The target is a DUF1905 domain-containing protein.

Target sequence: MRFRTEVEPHEPMRGLEVPPDVVRALDGGARPRVVVTLHGHRWSTRVALLRGRHLIGLSNARRAATGVQVGDHVDVDVELDTTPVTVDVPDDVVAALVADPGARRAFDGLTVSRRRQHVRTVESARTPATRARRVAALLEAMRTRAEPGP

Starting minibinder sequence: QKRYEVELTFDNGETKSLADVIAAAADKYSADFLEAIATMPRNIDASINDDGELEIFAEVDGFIFFVAVPLSKIEGQEDADGVTAKKTLISDQ

The predicted pose of the binder on its target:
């Protein structure tokens, strides 16, 4: 969906207002997660909803990257972000979880953020011995916090 | 005059006050402004963007304001993917 809007002119409000008909056409609810394209730069965010206004925030980083200035009139493209949120779990962690169903259930019950954190801790190891120890520590952490299913 | 407590719940289940979280933006905004955002919003929207920033839109006195706080400045939430905001009235005098 493409629309034209003004980069909001007032400090400290910095954003892009999305027309209500565009939000309805996206069909992702009142606060849809979207991929925004502006001046050839793409990013994902959630459309905020305040008092009937649908808003996309422009951080300092996004303003710098896109080159937009307060008060500019810009063409914005938004698409519903339907990309599944996944964590690439390395083979040694997968193998360890397969061998321990209770730890696997606990790991699969974690948020994406927590799963990614555990994977990053394992992957940051500089030696195979350290990596193996961190895989074992991951399993032990899962056993300690294991919450059986209902 | 109505005052609120705004709590943020991140996807790992941890809850933090908005006041504590936006204090990390004190180098960019006045303390009075940050306190107004934290305690007087009639409406608030919180989310996390793909740059790893907490995004806050807040309506205070009919104006809508935007604050972005890097997750790297929020202890324990450096890798958060989601957040929800809950507003509770604490004073109406």
């Amino acid at each position: 969906m493409r629309f034209r809007t003004e980069v909001e002119p007032h400090e400290p409000m910095r954003g892009l207002e999305v027309p209500p008909d565009v939000v309805r056409a996206l069909d992702g609810g009142a606060r849809p997660r979207v991929v925004v394209t502006l001046h050839g730069h793409r990013w994902s965010t959630r459309v905020a909803l305040l008092r009937g206004r649908h808003l996309i925030g422009l951080s300092n980083a996004r303003r710098a990257a896109t080159g937009v200035q307060v008060g500019d009139h810009v063409d914005v493209d938004v698409e519903l972000d339907t990309t599944p949120v996944t964590v690439d779990v390395p083979d040694d962690v997968v193998a360890a979880l397969v061998a321990d169903p209770g730890a696997r259930r606990a790991f699969d019950g974690l948020t994406v953020s927590r799963r990614r954190q555990h994977v990053r801790t394992v992957e940051s190891a500089r030696t195979p011995a350290t990596r193996a120890r961190r895989v074992a520590a991951l399993l032990e952490a899962m056993r300690t916090r294991a919450e059986p299913g209902p | 005059q109505k005052r609120y407590e705004v709590e943020l719940t991140f996807d790992n289940g941890e809850t933090k006050s908005l006041a504590d979280v936006i204090a990390a933006a004190a180098d960019k905004y006045s303390a009075d402004f940050l306190e107004a955002i934290a305690t007087m919003p009639r409406n608030i929207d919180a989310s996390i963007n793909d740059d790893g920033e907490l995004e806050i839109f807040a309506e205070v006195d009919g104006f809508i304001f935007f604050v972005a706080v890097p997750l790297s400045k929020i202890e324990g939430q450096e890798d958060a993917d989601g957040v929800t905001a809950k507003k509770t009235l604490i004073s109406d005098q």

Every structure and outcome below is a computed prediction, not a laboratory measurement.

Would dropping I64V mean missing a better binder than the template, the best design so far?

Prediction: No, it binds about the same, so the starting design remains the template. Binder Ile64, on strand 5, rests against target Met13, Leu50 and Leu55. The smaller valine keeps Met13 and Leu50 but no longer reaches Leu55, suggesting that this contact is dispensable.

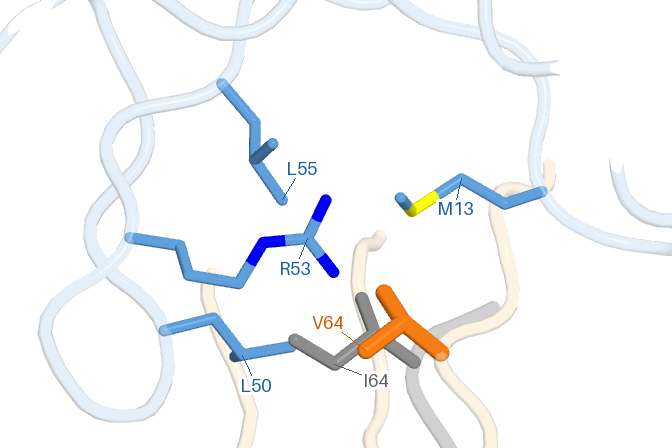
I64V beside target Met13, Leu50, Arg53 and Leu55, with the old side chain gray, the new one orange and target residues blue. Dashes in these pictures mark polar contacts in a single prediction; only those that persist from model to model count as bonds in the text.

Is the effect of D79E on affinity positive, negative or null?

Prediction: Essentially null. Binder loop residue Asp79 forms a salt bridge with target Arg120. The longer glutamate loses it and only grazes target Gln117, so the bridge appears to contribute little.

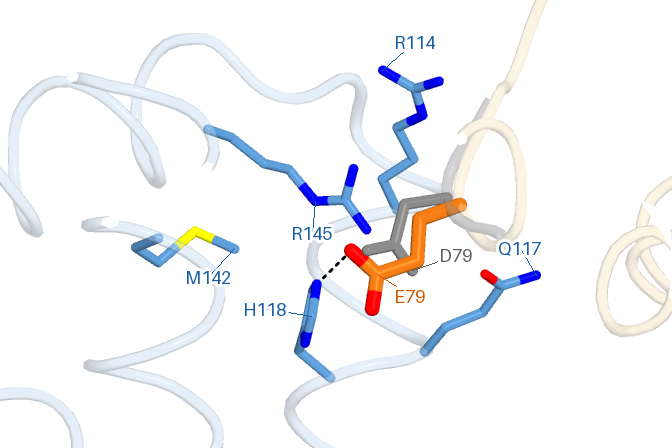
D79E near target Arg114, Gln117 and His118.

Relative to the template, is F65Y/F66E/A80D a tighter or a looser binder?

Prediction: Far looser. On binder strand 5, Phe65 meets target Pro12 and Phe66 covers target Gly57 and Leu58, while binder loop residue Ala80 has no steady partner. The variant cannot be placed reliably. Burying a charge at position 66 could be costly, but the swaps are not separated here.

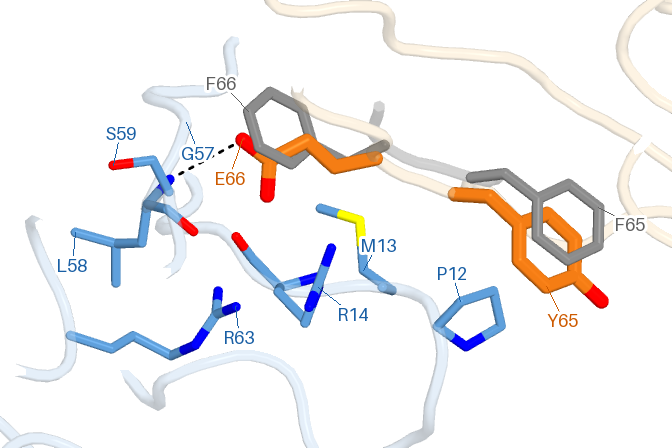
F65Y/F66E near target Pro12, Met13, Gly57 and Leu58.

Is the N12E variant a stronger binder than the template?

Prediction: No, much weaker. Binder loop residue Asn12 makes a backbone hydrogen bond to target Arg114, and with glutamate no dependable binding arrangement emerges. An acid near arginine might seem attractive, and the contacts do not explain the loss.

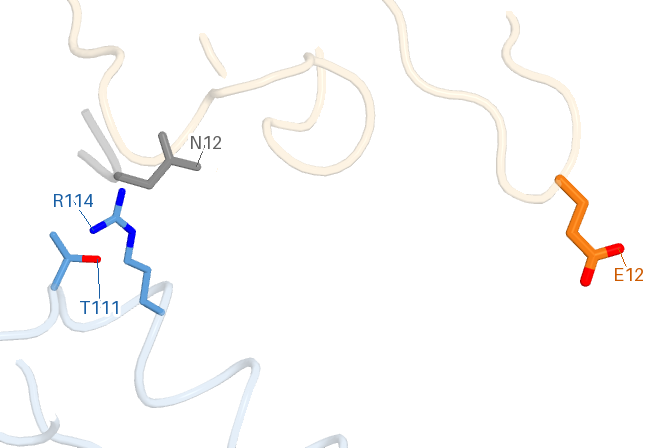
N12E near target Thr111 and Arg114.

Is N49R enhancing, neutral or detrimental to affinity?

Prediction: Strongly detrimental. Binder Asn49, on strand 3, sits against target Thr45, whereas the variant's position on the target is uncertain. A long, positive side chain may fit poorly here on an already arginine-rich surface.

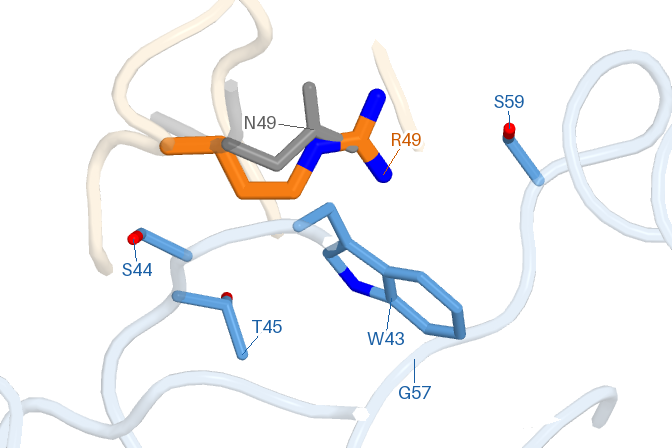
N49R near target Trp43, Ser44 and Thr45.

Is E55R likely to harm binding?

Prediction: Yes, likely very harmful. Binder Glu55, on strand 4, hydrogen-bonds to target Thr45. Arginine reverses the charge and its side chain cannot accept that bond, either of which could explain why no convincing complex is found.

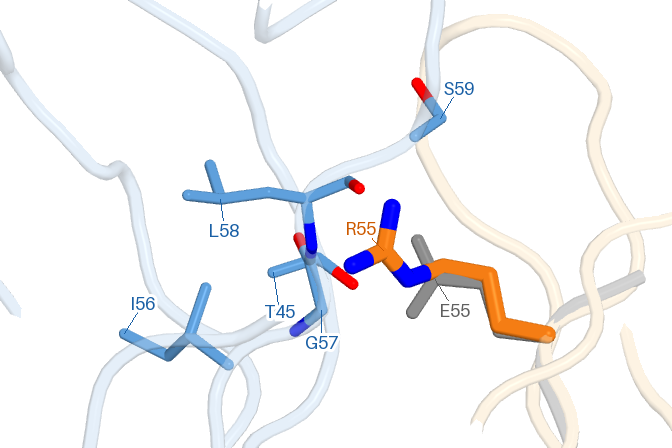
E55R near target Thr45, Ile56, Gly57 and Ser59.

Would leaving out S47Q/I64L/F66L mean missing a better binder?

Prediction: No, binding declines. Binder Ser47, on strand 3, touches target Arg46, while binder Ile64 and Phe66 supply nonpolar packing from strand 5. The variant's contacts are too uncertain to read. The leucines preserve hydrophobic character, so shape may matter, but no single swap can be blamed.

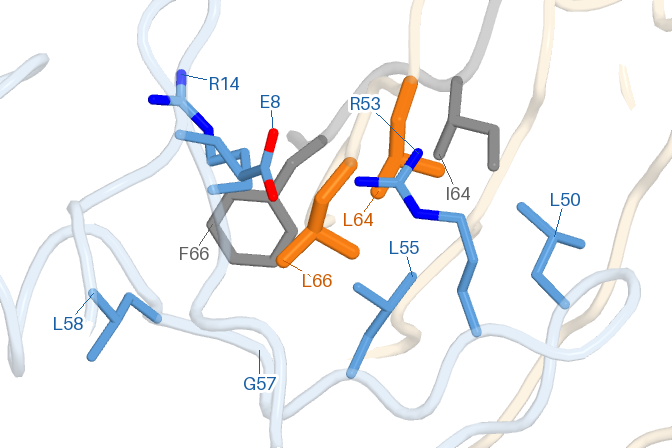
I64L/F66L near target Leu50, Leu55, Gly57 and Leu58.

Does I64Y have a positive, negative or null effect on affinity?

Prediction: Roughly null. Tyrosine at binder position 64 keeps isoleucine's contacts with target Met13, Leu50 and Leu55 and also reaches Arg53. There seems to be room for a ring, though no clear benefit from it.

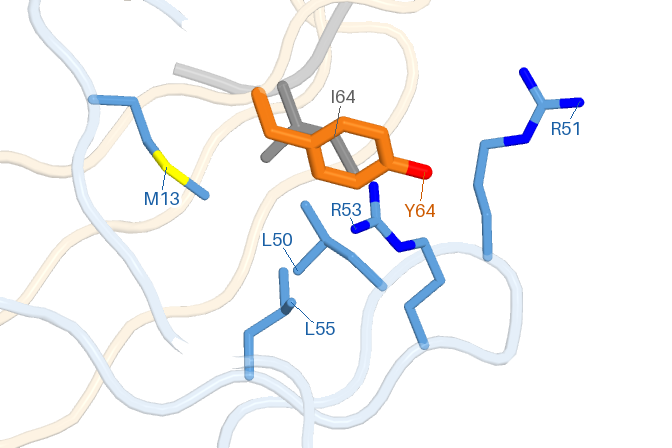
I64Y near target Met13, Leu50, Arg53 and Leu55.

Does D50Q bind more tightly or more loosely than the template?

Prediction: Neither; affinity is about the same. Binder loop residue Asp50 contacts target Trp43 and Ser44, hydrogen-bonds to the Ser44 backbone and forms a salt bridge with target Arg62. Glutamine retains only the Ser44 interactions, including a bond between the backbones, so the charge looks optional.

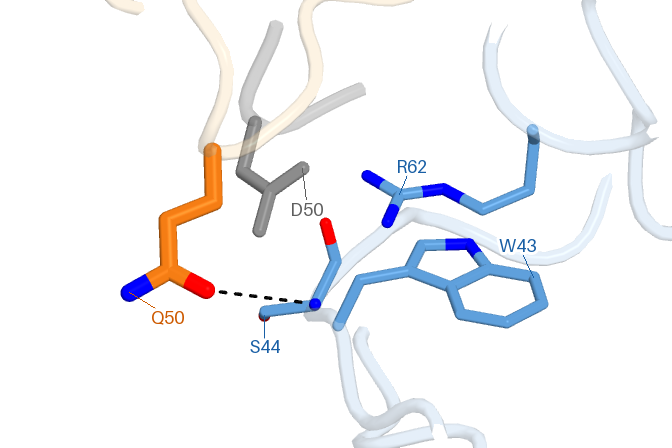
D50Q near target Trp43, Ser44 and Arg62.

Is N12E/D50S/F66H a stronger binder than the template?

Prediction: No, far weaker. Binder Asn12, Asp50 and Phe66 engage the target around Arg114, Ser44 and Gly57 respectively, and the variant has no trustworthy placement. N12E alone produces a large drop and could account for this one, leaving the other swaps unjudged.

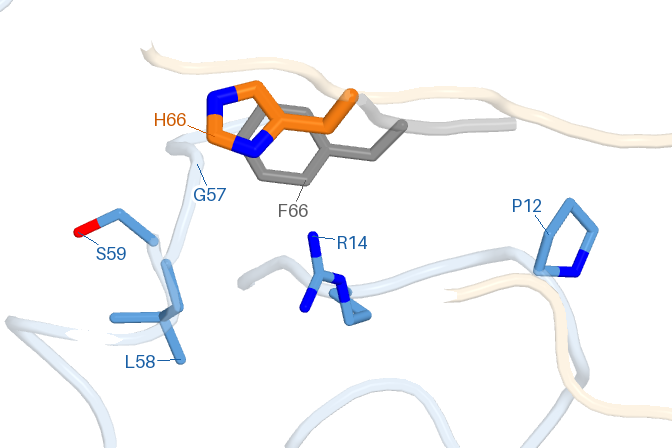
F66H near target Pro12, Arg14, Gly57 and Leu58.

How would you classify F33Y/D45M/F65W for affinity: enhancing, neutral or detrimental?

Prediction: Detrimental. Binder positions 33, on helix 2, and 65 both stay against target Pro12, and the new tyrosine adds a hydrogen bond to its backbone. On binder strand 3, Met45 touches target Arg31 and Ala48 but lacks aspartate's salt bridge to Arg31 and hydrogen bond to the target Leu49 backbone. Binder Ala46 also loses its backbone bond to Arg31. These polar losses are a plausible cause, though D45M is not tested alone.

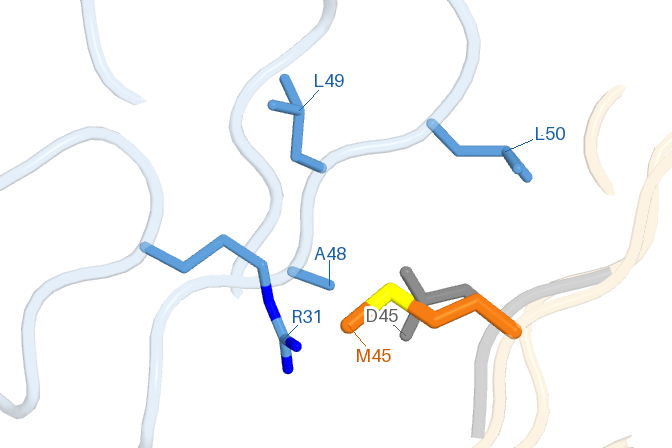
D45M near target Arg31, Ala48, Leu49 and Leu50.

Is I64L by itself likely to harm binding?

Prediction: Yes, likely harmful. Like isoleucine, binder Leu64 meets target Met13, Leu50 and Leu55, and it adds Arg53. The tolerated tyrosine touches the same residues, so the contacts do not explain the decline.

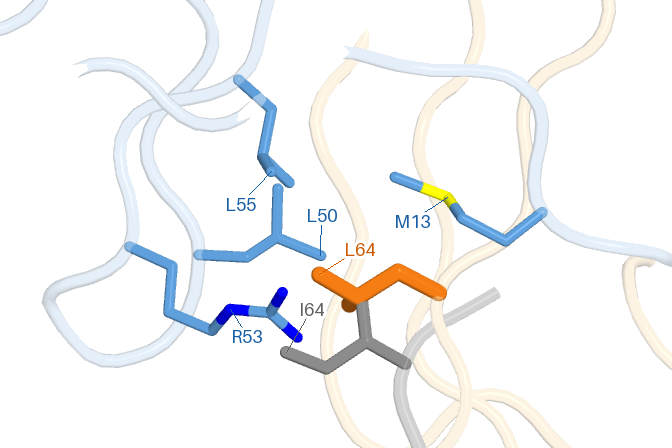
I64L near target Met13, Leu50, Arg53 and Leu55.

Would setting G62Q aside mean missing a better binder?

Prediction: No, it binds about the same. Binder Gly62 lies in a loop that just brushes target Arg51. Glutamine does no more, so the added side chain seems to find little to engage.

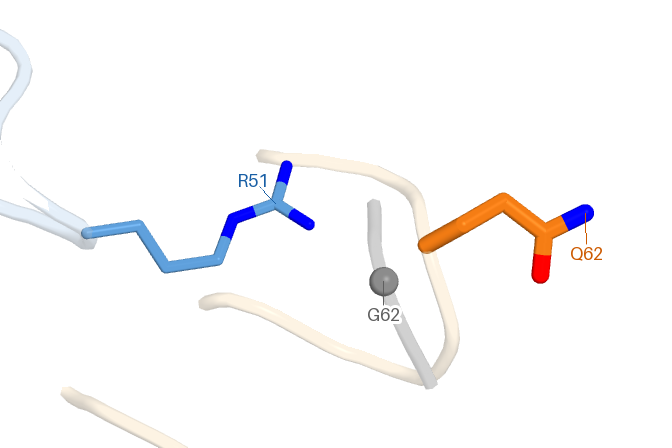
G62Q near target Arg51.

Is the effect of F66A on affinity positive, negative or null?

Prediction: Strongly negative. Alanine removes the binder ring that lies over target Gly57 and Leu58, and the binder no longer has a well-defined place on the target. Glycine leaves the backbone exposed for a flat ring to cover, and this lone swap suggests that such packing is important.

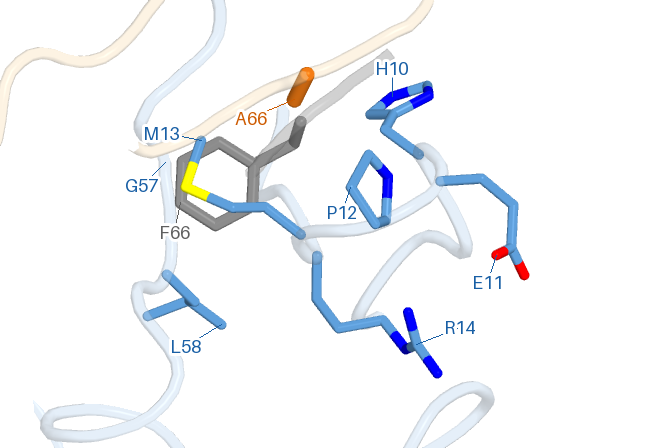
F66A near target Pro12, Met13, Gly57 and Leu58.

Relative to the template, is N43E a tighter or a looser binder?

Prediction: Tighter, and this variant becomes the template. Binder Asn43, on strand 3, touches target Leu50. Glutamate keeps that contact, extends to target Arg51 and hydrogen-bonds to its backbone. The extra reach probably helps, and a negative charge suits this basic loop, although no salt bridge is modelled for it.

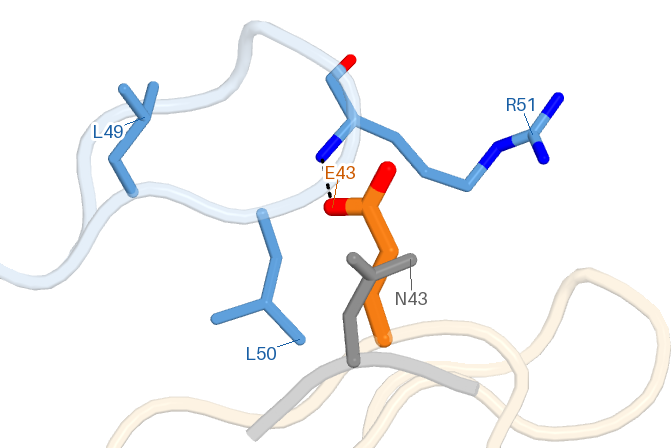
N43E near target Leu49, Leu50 and Arg51.

Does adding A46V/I64E/G82E to the N43E template give a stronger binder?

Prediction: Yes, stronger, and all three swaps carry forward. Binder Val46, on strand 3, keeps alanine's backbone bond to target Arg31. In this template, binder Ile64 contacts target Met13, Arg53 and Leu55; glutamate instead lies against Met13, Leu50 and Arg51 and forms salt bridges with Arg51 and Arg53. Binder loop position 82, previously without a steady partner, now touches target Thr111. The new charge pairs are an appealing explanation, but the gain belongs to the set.

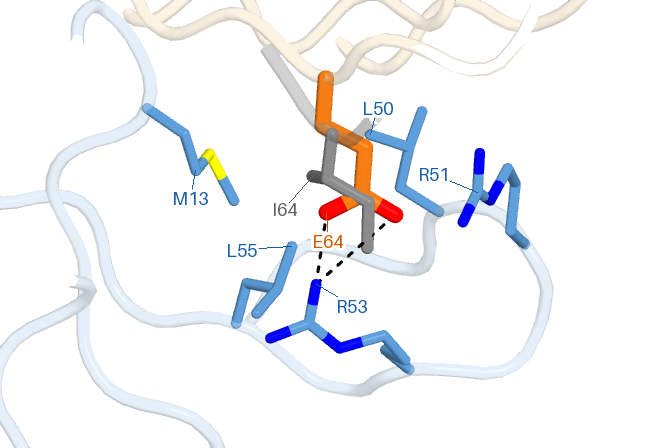
I64E near target Met13, Leu50, Arg51 and Arg53.

On the N43E/A46V/I64E/G82E template, is D50S enhancing, neutral or detrimental to affinity?

Prediction: Enhancing, and the swap is kept. Here binder Asp50 contacts target Trp43 and Ser44 but has no salt bridge to Arg62. Serine gives up Trp43 while preserving the packing and hydrogen bonds with Ser44. These contacts do not explain the gain, and since glutamine was neutral on the starting design, removing the charge may not be the whole story.

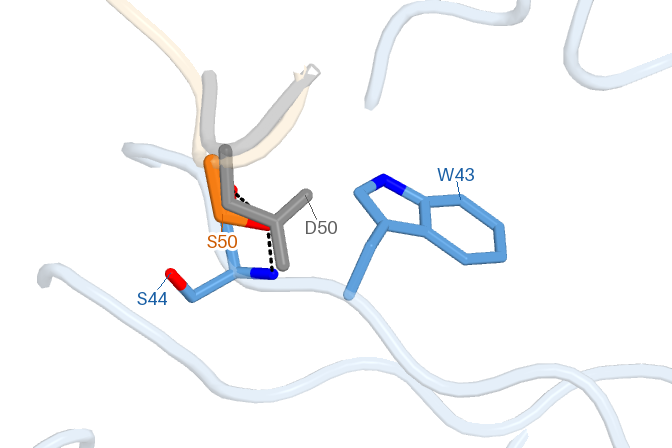
D50S near target Trp43 and Ser44.

The best design overall carries N43E/A46V/D50S/I64E/G82E and is predicted to bind far better than the start.

Final sequence: QKRYEVELTFDNGETKSLADVIAAAADKYSADFLEAIATMPREIDVSINSDGELEIFAEVDGFEFFVAVPLSKIEGQEDADEVTAKKTLISDQ

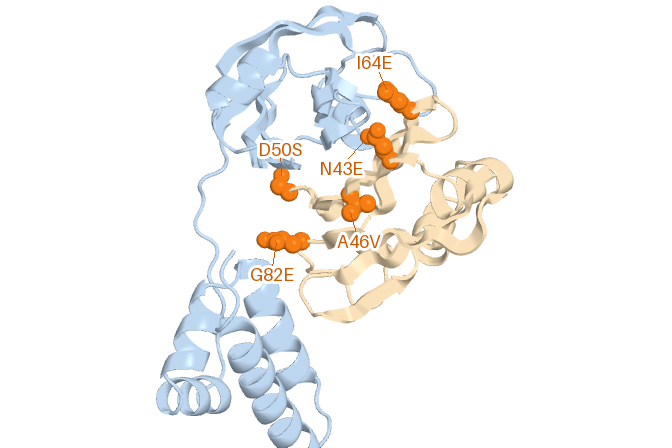
The final complex, with the target pale blue, the binder pale orange and the side chains of N43E/A46V/D50S/I64E/G82E as orange spheres.

The predictions favor a binder that combines aromatic packing with well-placed acids. In the final model, binder Phe66 covers target Met13, Gly57 and Leu58, and every variant replacing it fares worse. Binder Phe57, never varied, lies against target Met13, Ala48, Leu50, Leu55 and Gly57, while binder Phe33 and Phe65 meet target Pro12.

Among the polar positions, the favored design has glutamates at binder 43 and 64, facing the target's Arg51 and Arg53 region, though the evidence for Glu64 comes from a combined variant. It keeps binder Asp45 paired with target Arg31, and binder Asn49 and Glu55 beside target Thr45. Binder positions 46, 48 and 50 make backbone hydrogen bonds to target Arg31, Arg33 and Ser44 respectively, with a small, neutral serine preferred at 50.

The predictions argue against arginine at binder 49 or 55, loss of the ring at 66, leucine at 64 and the F33Y/D45M/F65W combination. They also favor acids only in the right places: despite the target's many arginines, glutamate at binder position 12 is expected to weaken binding sharply.